Biochemist: Our target is a bacterial DUF3088 domain-containing protein, and the site is a patch of its loops.

The target sequence is: MTKDKLFLLKPDFMDGTEGPFYCPESAPIEGLLSYYPKLREELEVSYLDFPRPRQAISAEIGAENQGMPVLVLKTGGNLPEGVLAGEALGKKFISGDKEICRYLSEVYGIGRAHP

The starting minibinder, 94 residues long, is: GKVTISLFYDAELKHYIVHLVDNNGEQYSQELKTKNFEAAKKVYDEALALLEKGVSIKEVMKFLDEQAKELGKVKYPESVDQPIEITATVPTNQ

Computed backbone of the complex, before any changes:
Amino acid sequence: MTKDKLFLLKPDFMDGTEGPFYCPESAPIEGLLSYYPKLREELEVSYLDFPRPRQAISAEIGAENQGMPVLVLKTGGNLPEGVLAGEALGKKFISGDKEICRYLSEVYGIGRAHP
Amino acid sequence: GKVTISLFYDAELKHYIVHLVDNNGEQYSQELKTKNFEAAKKVYDEALALLEKGVSIKEVMKFLDEQAKELGKVKYPESVDQPIEITATVPTNQ
């Protein structure tokens, strides 16, 4: 299949009765989508609700991997040397804001995070 | 309309969660933070009973929050060989 799939949490979610919150790891990636709008054309971006079970991501990489944000790699996609990806249900995925942003810089050719 | 309430063991968090879906498909979840099925089921049954009496989801979620805090005060033994998920549907008549 044709595009890497990016899963982000919708902002203003409740955690039980507490909130509203935004996801501190999804927000930096949303910032990159704003800086580099072509990423929305090159990625499949999906926004999920906070409550569990999170069916959309569980269907892709299993119920043990519901953490957000996550980038699920397309079939036959490039995995740059030294990138550690999870694997479940025949799919590779990259978790967390820092690793996803690094992958986007290396594979999609956007700017790199300043050290 | 209807409301769905489920009790399930989350494979990632490794504890029981109560999950609700309202008439509009909106989702609500409360982590019970226990690995003990009997303790979690008691809370689920009480939440279900509240829904059956017509208590709003907002108030049921407050009940669940309070019960989750009480469950967190006591260490229960981890359950084995229990159902992964149980579900009930409650008609809303509105």

How do they meet?

Structural biologist: The binder sets three strands and a loop against target residues P51 to P53 and A63 to G67, while its second helix reaches target G16. All the structures and binding outcomes here are computed predictions, with no measurement behind them.

Biochemist: With that design as the baseline, what does E12K+Q30R do?

Structural biologist: The binder's loop residue E12 forms a salt bridge with target R52, rests against E64 and Q66, and hydrogen-bonds to the backbone of Q66 and G67. Q30, on strand 3, grazes target G16. The design ranks far worse, and no reliable pose emerges. A lysine facing R52 probably turns attraction into repulsion, though Q30R may contribute.

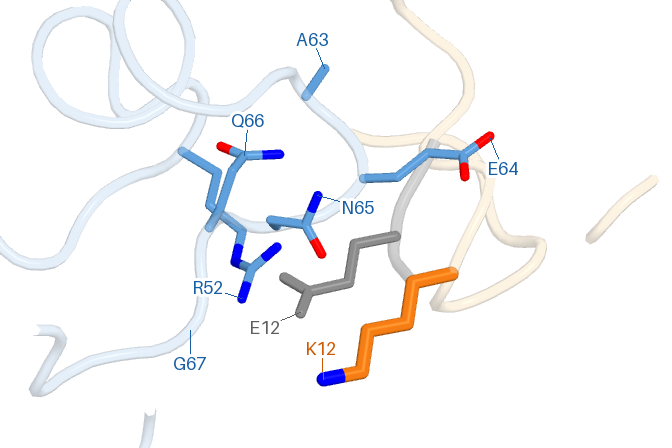
E12K overlaid on the earlier pose near target R52 and A63 to G67, with the old side chain gray, the new one orange and target residues blue. Dashes in these pictures mark polar contacts in a single prediction; some don't hold up in repeat predictions, and the text doesn't count them.

Biochemist: What about F8L+Q27T?

Structural biologist: F8, on strand 1, lies against target R52 and P53, and Q27, on strand 3, against P51. This pair scores far below the baseline. L8 reaches only P53, T27 makes no lasting contact, and binder M61 leaves target G16. The smaller side chains may cover the two prolines too poorly.

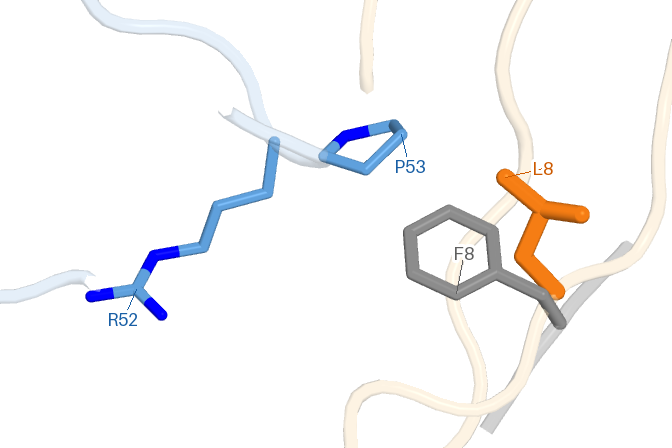
F8L beside target R52 and P53.

Biochemist: And Q30L+G72A?

Structural biologist: Q30 only brushes target G16, and G72, in helix 2, has no stable contact with the target. The design ranks better and becomes the baseline. L30 still just brushes G16 and A72 gains no partner, so the contacts don't explain the gain.

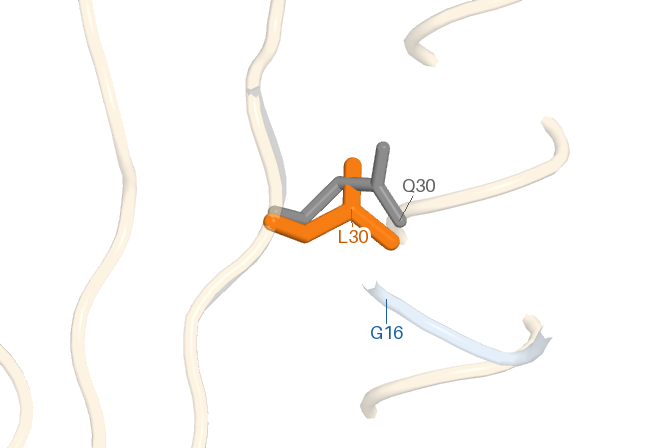
Q30L next to target G16.

Biochemist: How does D10E+E12K fare?

Structural biologist: D10, on strand 1, shares target R52 with E12, each forming a salt bridge, and it also hydrogen-bonds to target Q66. The swaps are predicted to impair binding severely. The binder can't be placed with confidence. Charge reversal at position 12 is again a suspect, so the longer acid at 10 can't be judged separately.

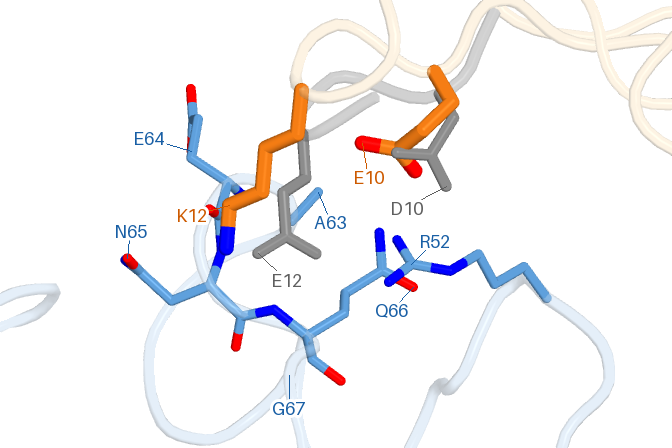
D10E+E12K superimposed on the earlier pose, with target R52 and A63 to G67.

Biochemist: What happens with F8V+S29I?

Structural biologist: F8 covers target R52 and P53, while S29, on strand 3, touches P51 and hydrogen-bonds to the R52 backbone. The design ranks far worse. The binder adopts a different pose, with V8 against target E64 and I29 skimming A63. Losing the ring while adding a branched side chain near the target backbone may spoil the original fit.

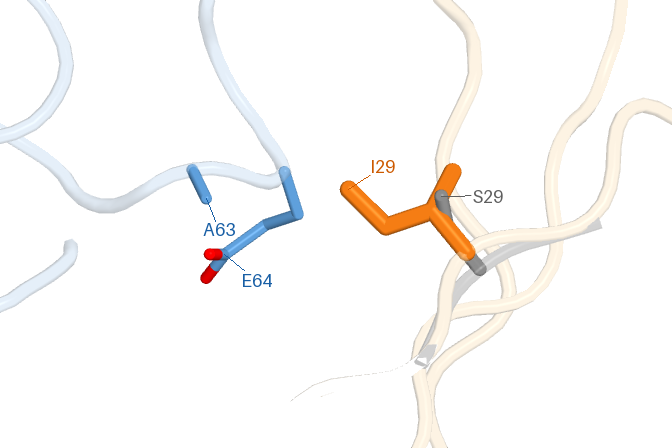
S29I near target A63 and E64, with the old binder laid onto the new pose.

Biochemist: What comes of A11N+Y28I?

Structural biologist: A11, in the binder's loop, nestles against target A63 and E64, and Y28, on strand 3, lightly touches P51. The result scores far below the baseline. N11 keeps E64 but loses A63, and I28 has no consistent contact. A polar amide may suit that spot poorly, or the tyrosine may have supported the strand.

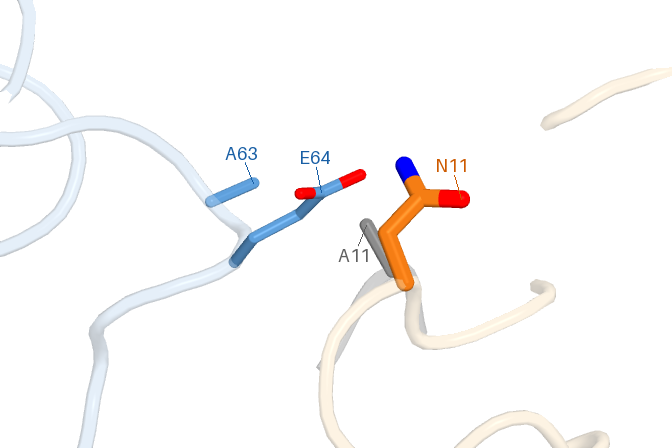
A11N alongside target A63 and E64.

Biochemist: And A11F+S29E?

Structural biologist: A11 meets target A63 and E64, and S29 meets P51 and the R52 backbone. This combination is predicted to be strongly deleterious. It yields no trustworthy pose, but both swaps add bulk at close contacts, so crowding is plausible.

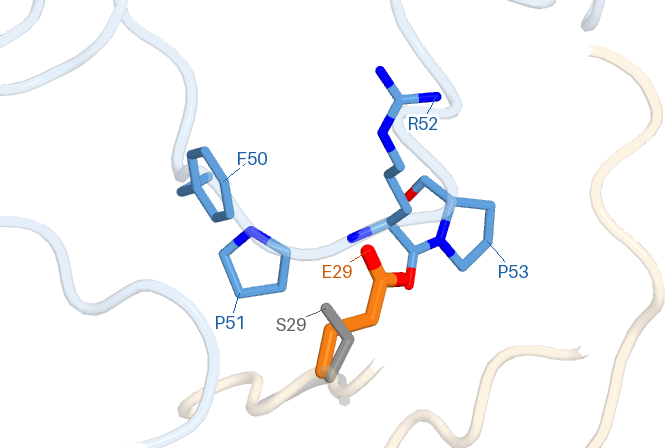
S29E placed on the earlier pose, beside target F50 to P53.

Biochemist: What about K62G+D65H, in helix 2?

Structural biologist: K62 and D65 each make only glancing contact with target T17. The design ranks worse. G62 still skims T17, H65 leans on target E18, and binder E12 gains a hydrogen bond to the target's G67 backbone. Those contacts don't account for the drop; perhaps glycine destabilizes the helix.

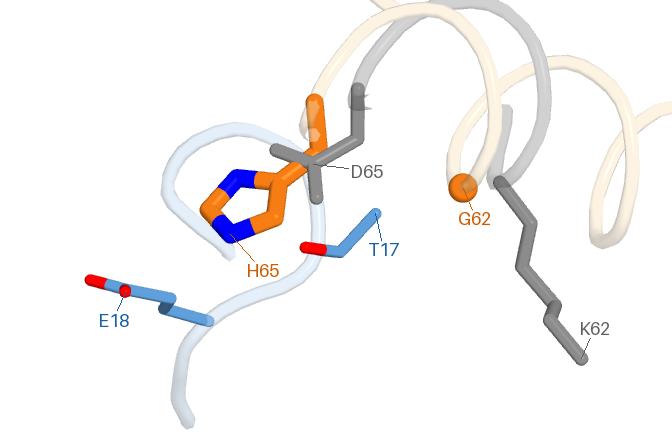
K62G+D65H with target T17 and E18.

Biochemist: How does F8L+S29L compare?

Structural biologist: F8 sits against target R52 and P53, and S29 against P51, with its hydrogen bond to the R52 backbone. The pair is predicted to diminish binding sharply, and the pose is uncertain. As with F8V+S29I, shrinking position 8 while enlarging 29 probably mismatches this stretch of the target.

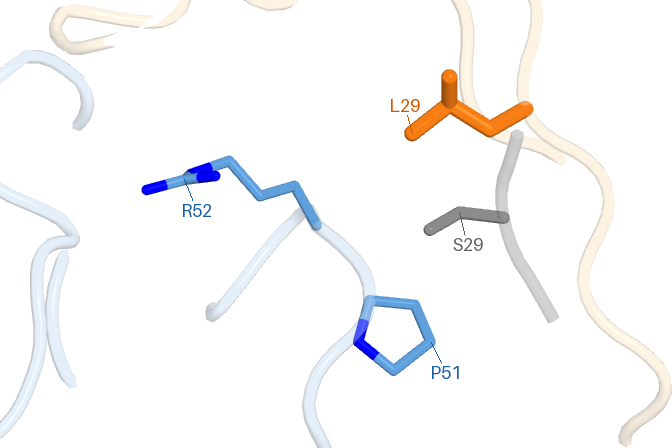
S29L near target P51 and R52.

Biochemist: And F8L+Q27L?

Structural biologist: F8 contacts target R52 and P53, and Q27 contacts P51. This design scores below the baseline. L8 hardly reaches P53, but L27 holds on to P51. Binder H19 trades P53 for a hydrogen bond to the R52 backbone, and binder D10 settles against R52. S29 loses its bond to R52 and pairs backbone to backbone with target G16. The drop is milder than in the earlier F8L designs, perhaps because leucine keeps P51 covered while position 29 stays small.

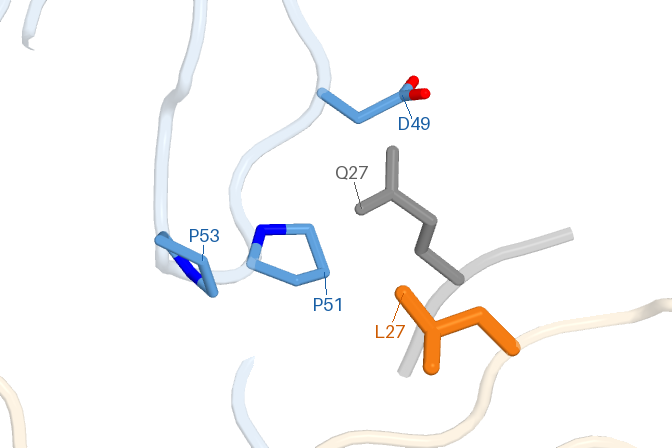
Q27L among target D49, P51 and P53.

Biochemist: What does F8W+E12D give?

Structural biologist: F8 lies on target R52 and P53, while E12 pairs with R52, touches E64 and Q66, and bonds to the Q66 backbone. The design ranks far worse. Yet W8 and D12 keep those contacts, and D12 adds a backbone hydrogen bond with target A63. The contacts offer no clear explanation, although a larger ring or shorter acid could strain the fit.

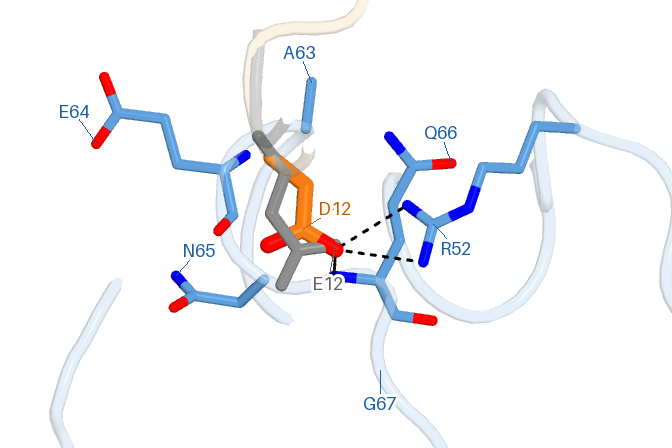
E12D with target R52 and A63 to G67.

Biochemist: What about A11P+S29A?

Structural biologist: A11 touches target A63 and E64, and S29 touches P51 and bonds to the R52 backbone. These swaps are predicted to improve binding, and they join Q30L+G72A in the baseline. P11 keeps both of alanine's contacts. A29 stays on P51 without the hydrogen bond, and binder E12 no longer rests against target Q66. Proline may stiffen the loop between the two acids, and alanine may suit the nonpolar P51 ring, but neither swap can take the credit alone.

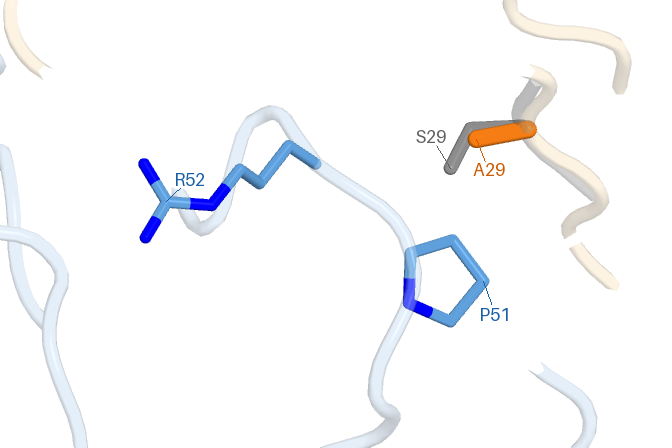
S29A beside target P51 and R52.

Biochemist: How does Y9F+A29Q do?

Structural biologist: Y9, on strand 1, has no regular partner on the target, and A29 rests on target P51. The design scores below the new baseline. F9 remains unengaged, while Q29 keeps P51 and hydrogen-bonds to the backbones of target G16 and R52. Binder E12 gains a bond to the G67 backbone, but binder H19 loses P53. Fitting glutamine in may cost more than the bonds return.

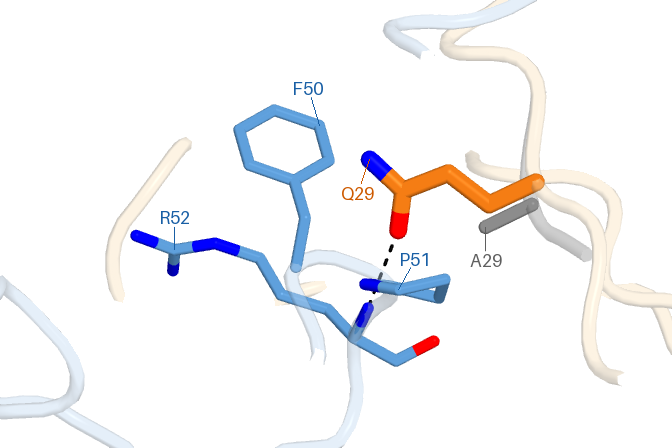
A29Q with target F50, P51 and R52.

Biochemist: And N24E+A29Q?

Structural biologist: N24, in a binder loop, makes no persistent target contact, and A29 has only P51. This design also ranks worse. E24 finds no partner, and Q29 makes the same contacts as before. Binder E12 regains its packing against target Q66, but P11 loses target E64 and H19 loses P53. That suggests glutamine shifts the surrounding interface.

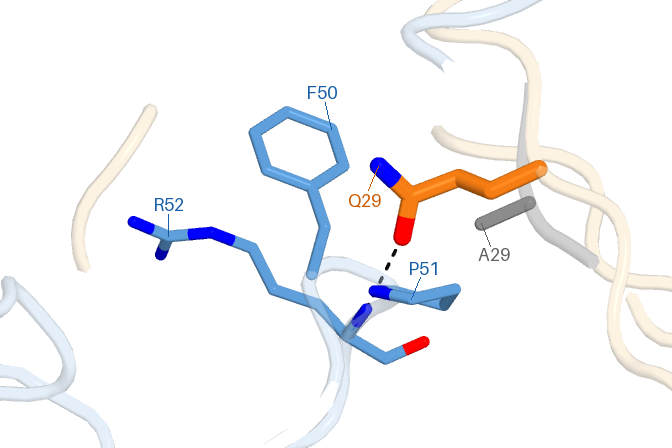
A29Q next to target F50 to R52.

Biochemist: What happens with I17V+Q27M?

Structural biologist: I17, on strand 2, presses against target R52, and Q27 against P51. The swaps are predicted to diminish binding. V17 no longer holds R52, although M27 touches both target D49 and P51, and binder E12 picks up packing with Q66. The lost support around the arginine may outweigh those additions.

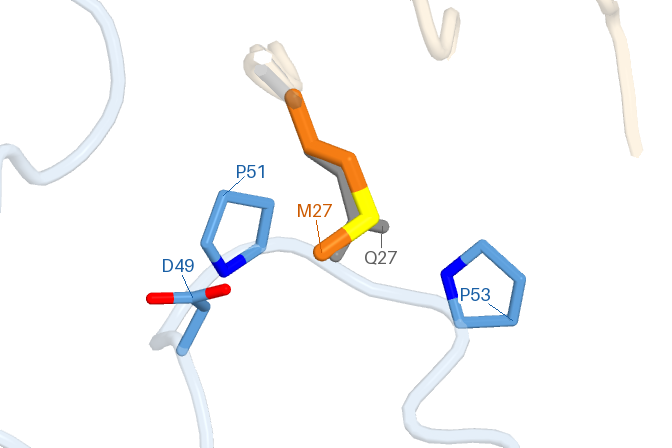
Q27M near target D49, P51 and P53.

Biochemist: What about A29Q+L30M?

Structural biologist: In the baseline, A29 sits on target P51 and L30 now lies against G16. The pair is predicted to be deleterious. M30 keeps G16, and Q29 touches target F50 and P51 and bonds to the G16 and R52 backbones. Binder E12 adds its bond to the G67 backbone. H19 keeps P53 this time, so that loss can't be the whole story. Every design with A29Q ranks worse, which points to the glutamine, though the contacts don't show why.

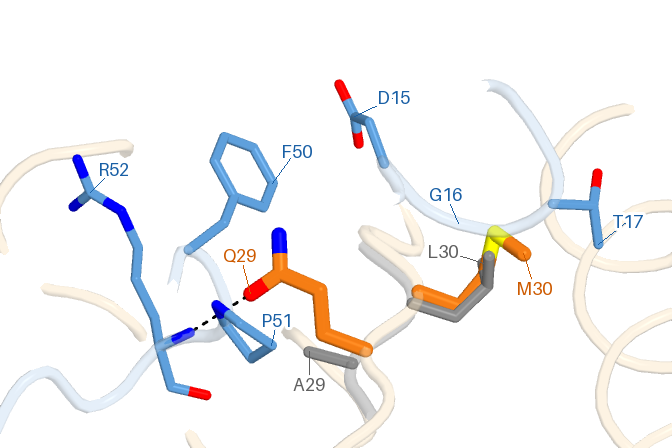
A29Q+L30M with target D15 to T17 and F50 to R52.

Biochemist: And D10Q+L30Q?

Structural biologist: D10 has its salt bridge to target R52 and hydrogen bond to Q66, and L30 covers G16. The design scores far below the baseline and gives no dependable pose. Removing the charge at position 10 is the likelier cause, since the starting design finds a pose with Q30.

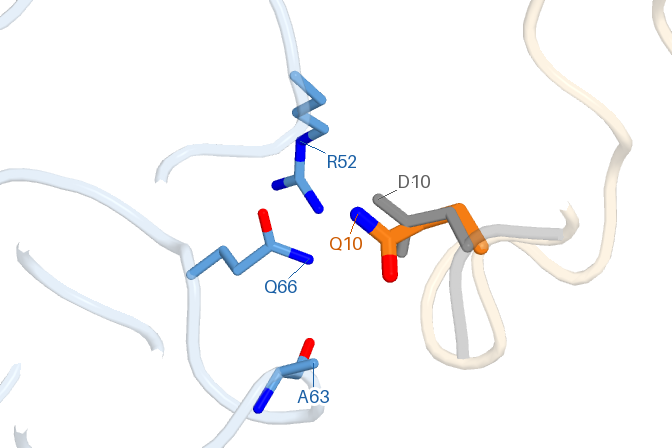
D10Q overlaid on the earlier pose, with target R52, A63 and Q66.

Biochemist: Which design comes out best overall?

Structural biologist: The one carrying A11P+S29A+Q30L+G72A. It ranks far better than the start, and its interface is predicted with confidence.

Its sequence is: GKVTISLFYDPELKHYIVHLVDNNGEQYALELKTKNFEAAKKVYDEALALLEKGVSIKEVMKFLDEQAKELAKVKYPESVDQPIEITATVPTNQ

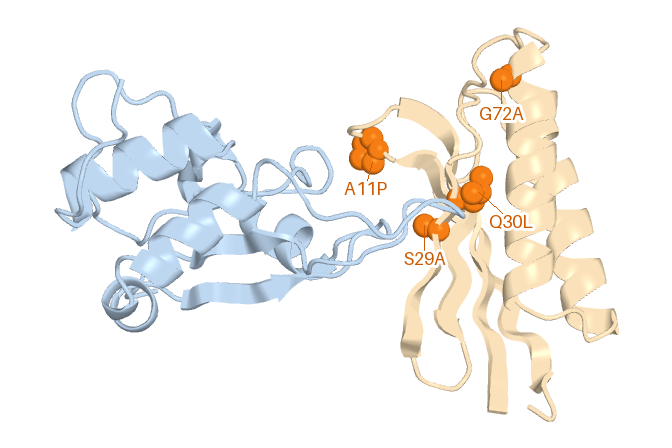
The whole final complex, with the target pale blue, the binder pale orange and the side chains that differ from the start as orange spheres.

Biochemist: So what does this target want from a binder?

Structural biologist: The predictions favor a binder built around target R52. Binder D10 and E12 supply the salt bridges and also hydrogen-bond to target Q66, while the nonpolar F8, L13 and I17 surround the arginine. F8 and H19 cover target P53, and Q27 and A29 cover P51. The favored design has a compact proline at 11 against target A63 and E64, a small side chain at 29, and the nonpolar L30 and M61 over target G16.

Because the swaps come in pairs, single-position preferences remain inferences. Still, the predictions argue against reversing or removing the charges at 10 and 12, resizing F8, shortening E12 or I17, putting asparagine or phenylalanine at 11, or adding bulk at 29. They favor a close fit along target P51 to P53 over extra hydrogen bonds.